# Reshaping a nanobody against ribosomal RNA small subunit methyltransferase J

The starting design is a nanobody set against ribosomal RNA small subunit methyltransferase J, from an unclassified gammaproteobacterium. Every structure and outcome here is a computer prediction, with nothing measured in the lab.

Target: MNINFLSKKMLHRLREASLRNELIARAMGALPKERPYIVDATAGLGRDSLILAALGFEITMLERSPILHTELQKALKAAKKILPDTTARLRLIHADAIDWLKALPNDQHPDIIYLDPLFPESKKSASVNKEMVMLRNLLGKEHDHADLFETAMTCAKLRVVVKRSRLASNIVERAANFSLTGKSCRFDIYLVPILKRH

Starting nanobody: QVQLQESGGGLVQAGGSLRLSCAASGTIFDFLDSGWYRQAPGKERELVAGIYRFGETDYADSVKGRFTISRDNAKNTVYLQMNSLKPEDTAVYYCAVVVPRGGGFRGSEDYWGQGTQVTVSS

The two are predicted to dock like this:
Amino acid sequence: MNINFLSKKMLHRLREASLRNELIARAMGALPKERPYIVDATAGLGRDSLILAALGFEITMLERSPILHTELQKALKAAKKILPDTTARLRLIHADAIDWLKALPNDQHPDIIYLDPLFPESKKSASVNKEMVMLRNLLGKEHDHADLFETAMTCAKLRVVVKRSRLASNIVERAANFSLTGKSCRFDIYLVPILKRH
Amino acid sequence: QVQLQESGGGLVQAGGSLRLSCAASGTIFDFLDSGWYRQAPGKERELVAGIYRFGETDYADSVKGRFTISRDNAKNTVYLQMNSLKPEDTAVYYCAVVVPRGGGFRGSEDYWGQGTQVTVSS
């Protein structure tokens, strides 16, 4: 597996990105001069976090796969020379997201937790992205989306943002407060009740 | 230096109304998540009503239809209009706000007021 943050396509996207035209950035609910602190609990290939960091967000990326973590680490190191401001806003941690979030002291809780969990094995698709196939094989069949979601709702201060395929069911039985739907995906937004202090 | 000051509590008979106010200094409520909580004796503090950064509101089931949260940005004040009050609404009511910190991989900070007593007699 080779993660390349410096491809022509990626660099073009980062150069053109804005809070308005990137749906994921709109899902974070940031005002023009505001950048809530984000934890990306399912870093994967790191593309969503890279886009957000280019837009000025600070992101802690969690990745439990040793192989993906190593490849992300290499990609960030290579990108630092070309994108020093963007990579300075990214922090990569090799951890299971549930374990890491449960151990997090209250004063270190993020504003936003972003979830892009991989789907369970699904029926074959003729145009399945090869990177998605590789990710599925590396991560295996782990399916704890409900536990991760509940942990995220306990930890986030403002919202939990869940990326789904456009027509996919909700990650849990709970309906999102609202959704932002794009061409091929949607972001379900769950507003965290203000101040859960105990 | 963020400080919240609640006012408007007091003693009222069942069926009555009260309007709580929360004035802020050291921050501006505009585009911040804020809300009202209450704590009755022997119970945990619970969310009563929230008003979120873009105007969305949320209410505890027990107060839906009776209470209304609002925000007046010109006065930097958040209100809780409480109608059709019941003895079960008796509690200390707290205003809270979530203020972004910016930078350092740190989330927003929570600030709380001192609380105002609401007592509803039967």
């Amino acid at each position: 597996m080779n993660i390349n943050f410096l491809s022509k396509k990626m660099l073009h996207r980062l150069r053109e990105a804005s809070l308005r035209n990137e749906l994921i950035a709109r899902a974070m609910g940031a005002l023009p001069k505001e950048r809530p602190y984000i934890v990306d609990a399912t870093a994967g290939l790191g593309r969503d976090s890279l886009i957000l960091a280019a837009l000025g967000f600070e992101i802690t990326m969690l990745e439990r796969s040793p192989i993906l973590h190593t490849e992300l680490q290499k990609a960030l190191k290579a990108a630092k020379k070309i994108l020093p401001d963007t990579t300075a806003r990214l922090r990569l941690i090799h951890a299971d997201a549930i374990d890491w979030l449960k151990a997090l002291p209250n004063d270190q809780h993020p504003d936003i937790i972003y979830l892009d969990p991989l789907f369970p094995e699904s029926k074959k698709s003729a145009s399945v992205n090869k990177e998605m196939v590789m990710l599925r094989n590396l991560l295996g069949k782990e399916h704890d989306h409900a536990d991760l979601f509940e942990t995220a709702m306990t930890c986030a201060k403002l919202r939990v943002v869940v990326k789904r395929s456009r027509l996919a069911s909700n990650i849990v039985e709970r309906a999102a407060n609202f959704s932002l739907t794009g061409k091929s995906c949607r972001f379900d937004i769950y507003l965290v009740p203000i101040l859960k202090r105990h | 230096q963020v400080q919240l000051q609640e006012s408007g509590g007091g003693l009222v008979q069942a069926g009555g109304s009260l309007r709580l106010s929360c004035a802020a200094s050291g921050t501006i409520f505009d585009f911040l998540d804020s809300g009202w909580y209450r704590q009755a004796p022997g119970k945990e503090r619970e969310l009563v009503a929230g008003i979120y950064r873009f105007g969305e509101t949320d209410y505890a089931d027990s107060v839906k239809g009776r209470f209304t949260i609002s925000r007046d940005n010109a006065k930097n004040t958040v209100y809780l209009q409480m109608n059709s009050l019941k003895p079960e609404d008796t509690a200390v009511y707290y205003c809270a706000v979530v203020v972004p910190r910016g930078g350092g991989f740190r989330g927003s900070e929570d600030y709380w007021g001192q609380g105002t007593q609401v007592t509803v007699s039967s």

Numbering runs sequentially along each chain, without an antibody scheme. The binder's CDR3 lays Phe105 against target Tyr37, Glu58, Ile59 and Arg89 through Arg91, while its Ser108 hydrogen-bonds to target Asp111 and Lys157. CDR2 reaches target Gly29, Leu31, Glu34, Leu191 and Ile194. CDR1 touches target Leu31, and the framework meets target Ile194 and Leu195.

Each design makes changes to the incumbent, the best binder so far, and is compared with it.

## Ser34Asn and Gly103Tyr

Predicted binding is essentially unchanged, so the starting design stays. Position 34 only grazes target Ile194 before and after, as position 103 does target Glu58. Both larger side chains seem to fit without adding anything.

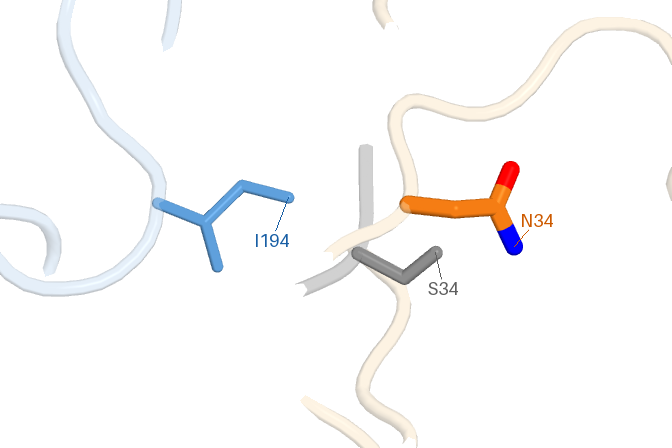
Ser34Asn near target Ile194, with the old side chain gray, the new one orange and the target blue. The close-ups each come from a single predicted structure, whose polar contacts are dashed; the text follows the consensus of the predictions, so the two can differ.

## Ser34Gly and Phe105Tyr

The modelled interface deteriorates sharply, and the pair is dropped. No reliable pose emerges. Glycine may loosen CDR1, while tyrosine adds a hydroxyl to a closely surrounded CDR3 ring; either could be responsible.

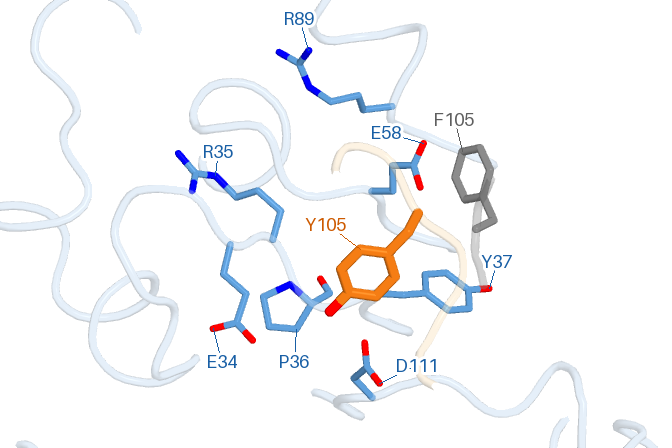
Phe105Tyr overlaid on the earlier pose, near target Tyr37, Glu58 and Arg89.

## Arg53Met and Gly103Lys

Predicted binding is much stronger, making this the new incumbent. In CDR2, Arg53 gives up a salt bridge with target Glu34, and Met53 lies against target Gly29 and Arg159 instead. A flexible, neutral side chain plausibly suits that spot better than a second positive charge. Lys103, like the glycine, only brushes target Glu58.

Elsewhere, binder Phe54 trades target Gly29 for Phe178 and Ile189, binder Leu32 reaches target Leu31, and framework Tyr37 lets go of target Ile194. The contacts point toward methionine, though its effect is not isolated.

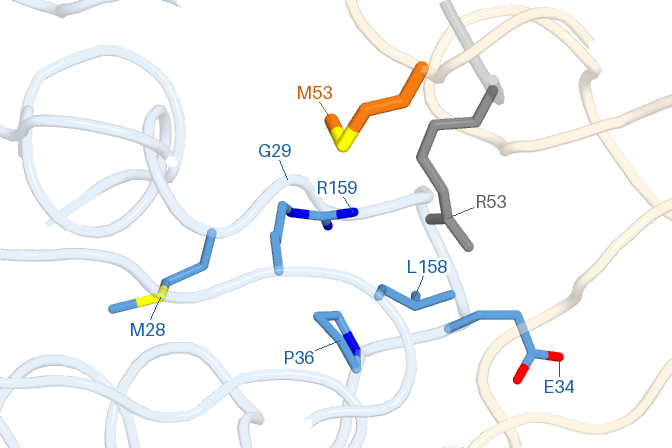
Arg53Met among target Gly29, Glu34 and Arg159.

## Pro100Ala and Gly107Tyr

Predicted binding is far weaker, and the incumbent stands. Pro100 rests on target Arg35 and Pro36, and Gly107 skims target Tyr37, His109, Asp111 and Lys157. The variant has no dependable placement, perhaps because CDR3 needs proline's stiffness or lacks room for a ring at 107.

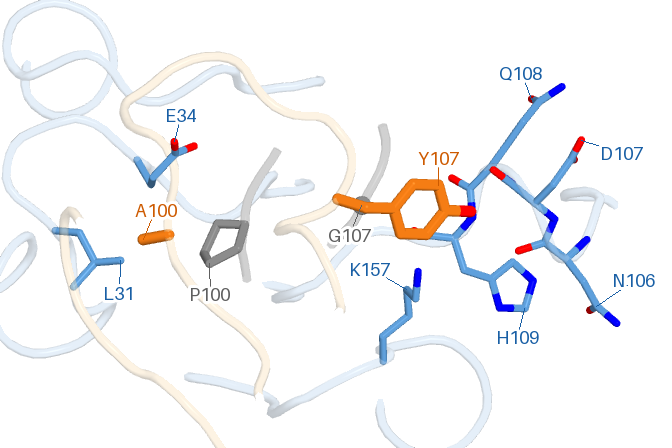
Pro100Ala and Gly107Tyr overlaid on the earlier pose, near target Leu31, Glu34, His109 and Lys157.

## Lys103Gly and Arg106Val

The modelled interface improves greatly, and this design becomes the incumbent, keeping Met53 and restoring the original glycine. Local contacts don't explain it: position 103 still grazes target Glu58, and valine, like arginine, hardly meets target Tyr37. Shedding two positive charges may help beside a surface bearing several arginines.

Farther away, binder Asp30 gains target Leu31, binder Leu32 gains target Leu158, and binder Phe54 returns to target Gly29 while leaving Ile189. Binder Pro100 loses target Pro36.

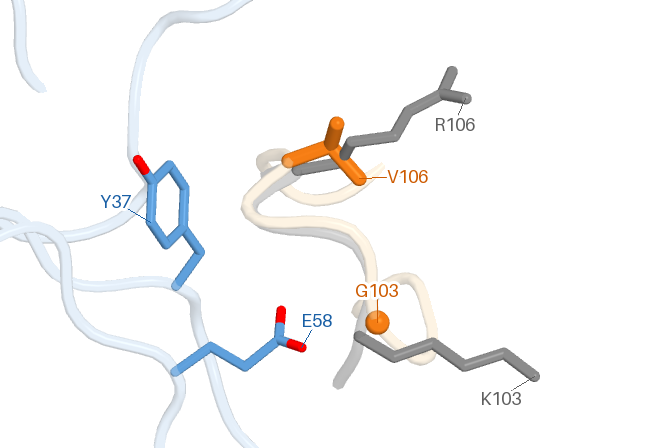
Arg106Val and Lys103Gly beside target Tyr37 and Glu58.

## Asp30Asn and Val98Lys

These changes make predicted binding much weaker and are discarded. In CDR1, Asp30 sits against target Leu31 and Pro32, which asparagine scarcely reaches. In CDR3, Lys98 presses on target Leu158 and Ile194, where valine only brushed Leu158. That extra contact may be costly, since it puts a charge among hydrophobic side chains. Binder Glu56 and Pro100 also lose target Leu191 and Arg35, respectively.

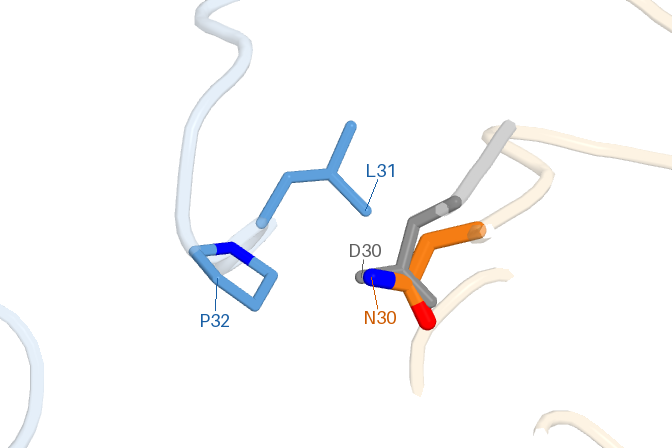
Asp30Asn next to target Leu31 and Pro32.

## Phe31Tyr and Tyr59Phe

The modelled interface deteriorates, so neither change is kept. Tyr31 leans on target Leu31 more than phenylalanine did, while removing the hydroxyl at CDR2 position 59 ends a faint contact with target Leu195. Binder Asp30 loses target Leu31 and binder Leu32 loses target Leu158, suggesting that the tyrosine's gain comes at its neighbors' expense.

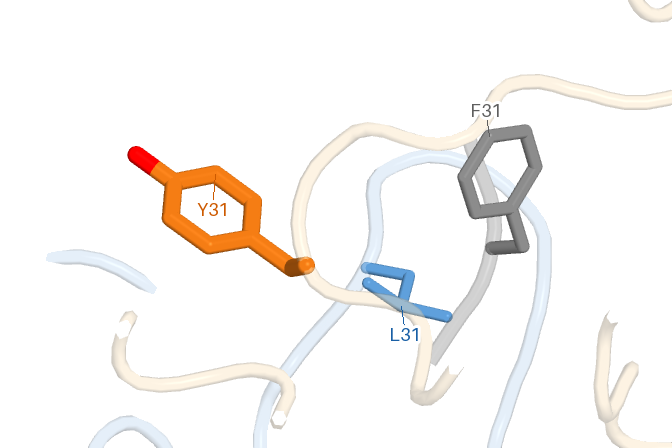
Phe31Tyr at target Leu31, with the old binder overlaid on the new pose.

## Asp33Glu and Ser108Asn

Predicted binding weakens drastically, leaving the incumbent in place. Its Asp33 forms a salt bridge with target Arg197, and its Ser108 bonds to target Asp111 and Lys157. The variant finds no convincing pose. Both replacements are chemically similar but longer, which could upset polar contacts that depend on exact spacing.

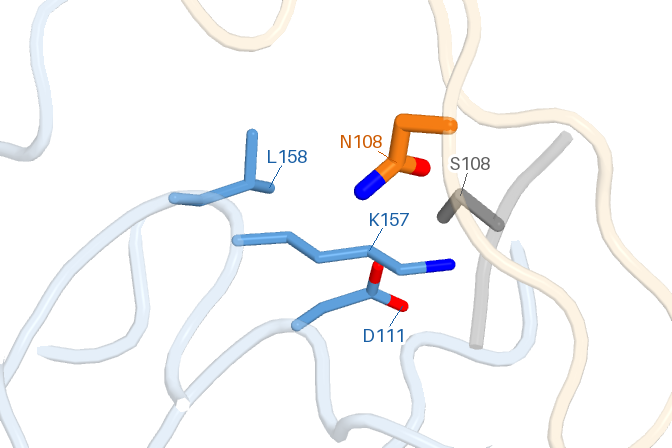
Ser108Asn with target Asp111, Lys157 and Leu158.

## Asp30Tyr and Glu56His

Predicted binding is weaker, and the pair is set aside. Tyr30 makes no lasting target contact, and binder Phe31 takes over target Leu31 and Pro32. In CDR2, His56 covers target Phe178 and Leu191 just as glutamate did. The visible disruption is mainly in CDR1, where Leu32 also loses target Leu158, but the lost charge at 56 could matter too.

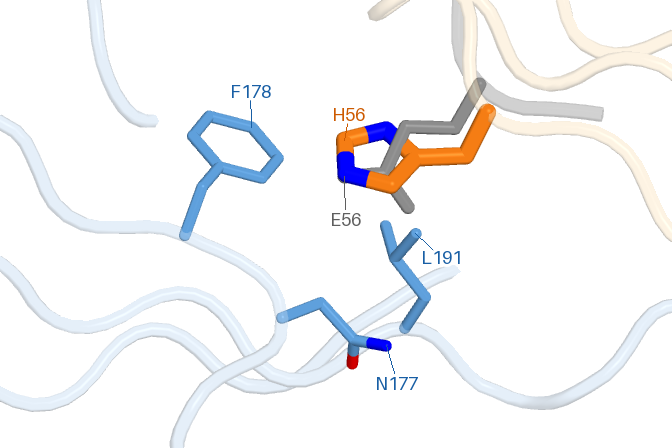
Glu56His beside target Asn177, Phe178 and Leu191.

## Asp30Phe and Phe105Gln

The modelled interface deteriorates severely, and the incumbent holds. The variant cannot be placed with confidence. Glutamine lacks the broad nonpolar face that Phe105 spreads from target Tyr37 to Arg91, and a ring at 30 may fit poorly where aspartate meets target Leu31 and Pro32.

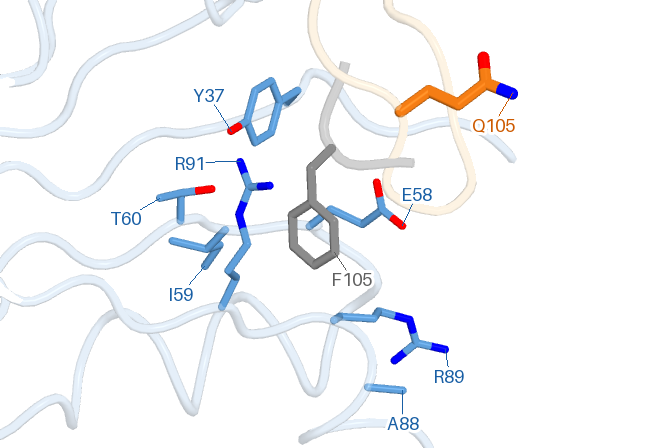
Phe105Gln overlaid on the earlier pose, among target Tyr37, Glu58, Arg89 and Arg91.

## Leu32Asp and Gly104Ile

This pair gives far weaker predicted binding and is not carried forward. Its pose is uncertain, but there are two plausible causes. Aspartate brings a charge where Leu32 nestles against target Leu31 and Leu158. Branched isoleucine may distort the loop where Gly104's backbone bonds to target Glu58.

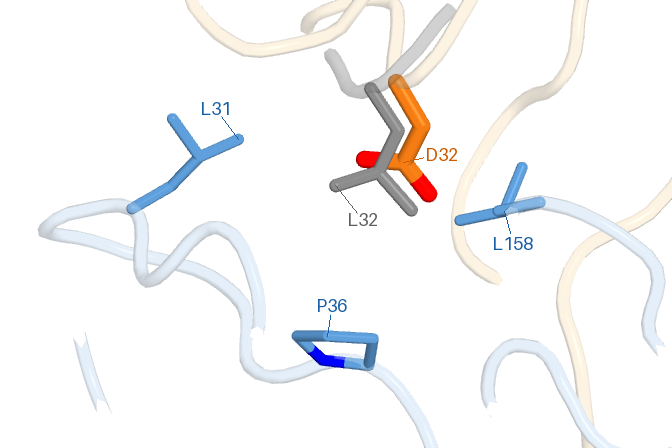
Leu32Asp near target Leu31, Pro36 and Leu158.

## Glu56Gln and Asp58Pro

The modelled interface deteriorates steeply, so the incumbent remains. Gln56 keeps target Phe178 but loses Leu191, and Pro58 fails to hold aspartate's contact with target Leu195. Proline may bend this part of CDR2 away, and the pair also removes two negative charges.

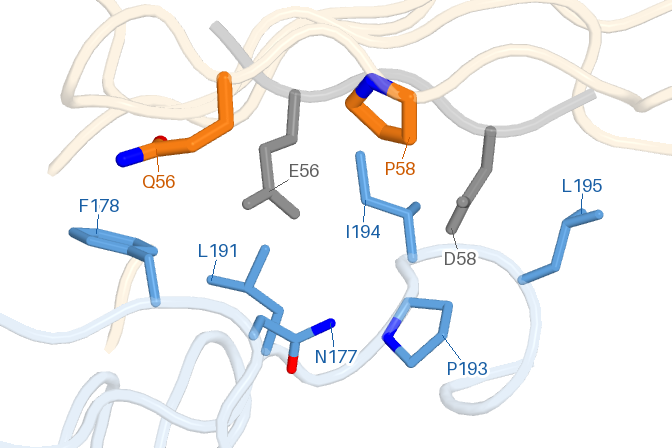
Glu56Gln and Asp58Pro along target Phe178, Leu191, Ile194 and Leu195.

## Ile51Trp and Phe105Tyr

Predicted binding is again much weaker, and both changes are dropped. Trp51 in CDR2 only grazes target Ile194, as isoleucine did. Tyr105 keeps target Tyr37, Glu58 and Arg91 and adds a hydrogen bond to the backbone of target Ala88, but loses Ile59, Arg89 and Leu90. The hydroxyl may shift the ring out of its seat, although tryptophan's bulk could also contribute. Binder Asp30, Leu32 and Asp58 lose contacts, while binder Asp110 picks up target His198.

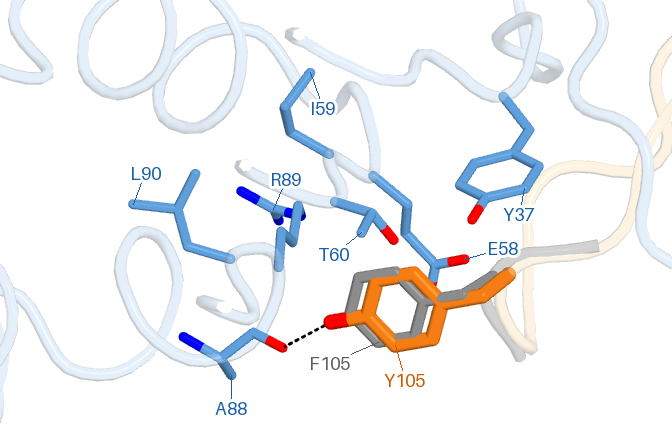
Phe105Tyr among target Tyr37, Glu58, Ile59, Ala88, Arg89 and Leu90.

## Pro100Thr and Gly103Asp

The modelled interface deteriorates heavily, with no change of incumbent. No trustworthy pose forms. Threonine removes the rigid ring that now rests on target Leu31, Glu34 and Arg35. Aspartate may also be repelled by target Glu58, which Gly103 brushes.

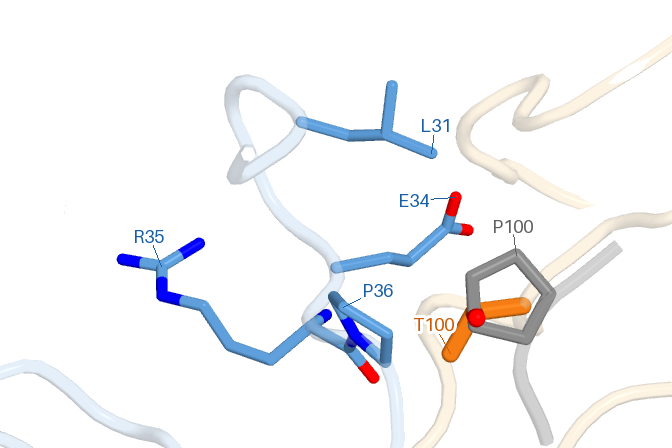
Pro100Thr overlaid on the earlier pose, beside target Leu31, Glu34, Arg35 and Pro36.

## Phe31Val and Gly103His

Predicted binding is far weaker, and the incumbent is retained. The changed positions offer little explanation, since 31 still skims target Leu31 and 103 still skims target Glu58. Binder Pro100 loses target Leu31 and Arg35, and binder Asp58 loses target Leu195, hinting at a wider shift that new contacts elsewhere don't repay.

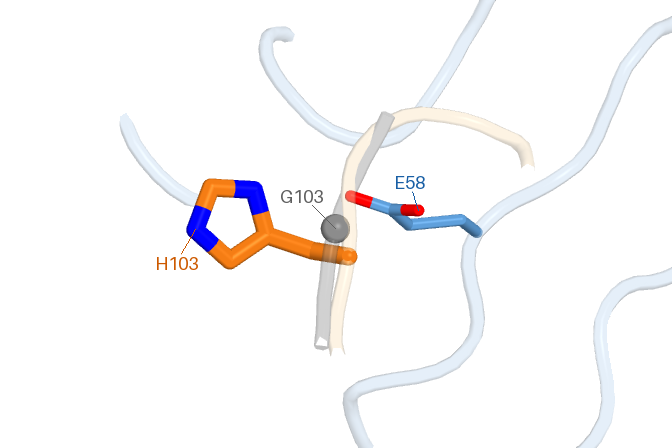
Gly103His beside target Glu58.

## What this target wants

The best design carries Arg53Met and Arg106Val. Its modelled interface is confident, and its predicted binding is much stronger than the starting design's.

Final nanobody: QVQLQESGGGLVQAGGSLRLSCAASGTIFDFLDSGWYRQAPGKERELVAGIYMFGETDYADSVKGRFTISRDNAKNTVYLQMNSLKPEDTAVYYCAVVVPRGGGFVGSEDYWGQGTQVTVSS

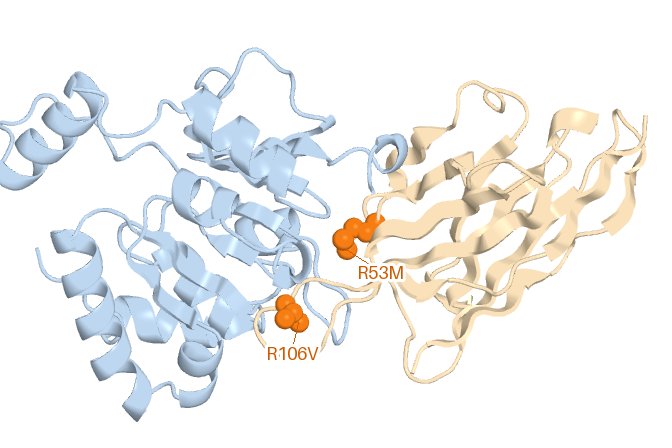
The final complex, with the target pale blue, the binder pale orange and side chains that differ from the start as orange spheres.

Because changes come in pairs, preferences at single positions are inferences. In CDR3, the predictions favor a plain aromatic ring at 105, against target Tyr37, Ile59 and Arg89 through Arg91. They also favor Gly104 bonding to target Glu58, a small Ser108 at target Asp111 and Lys157, rigid Pro100, and valine over arginine at 106.

In CDR2, they favor neutral Met53 and aromatic Phe54 by target Gly29 and Arg159. Binder Tyr52, Glu56 and Asp58, with framework Leu47, cover target Phe178, Leu191, Ile194 and Leu195. In CDR1, they favor a short, acidic Asp30, hydrophobic Leu32 against target Leu31 and Leu158, and Asp33 paired with target Arg197.

The predictions argue against polar replacements for Phe105, charges at 32 or 98, bulk at 30, 104 or 107, and removing Pro100. A new contact is also no guarantee: several designs gain one and still have weaker predicted binding.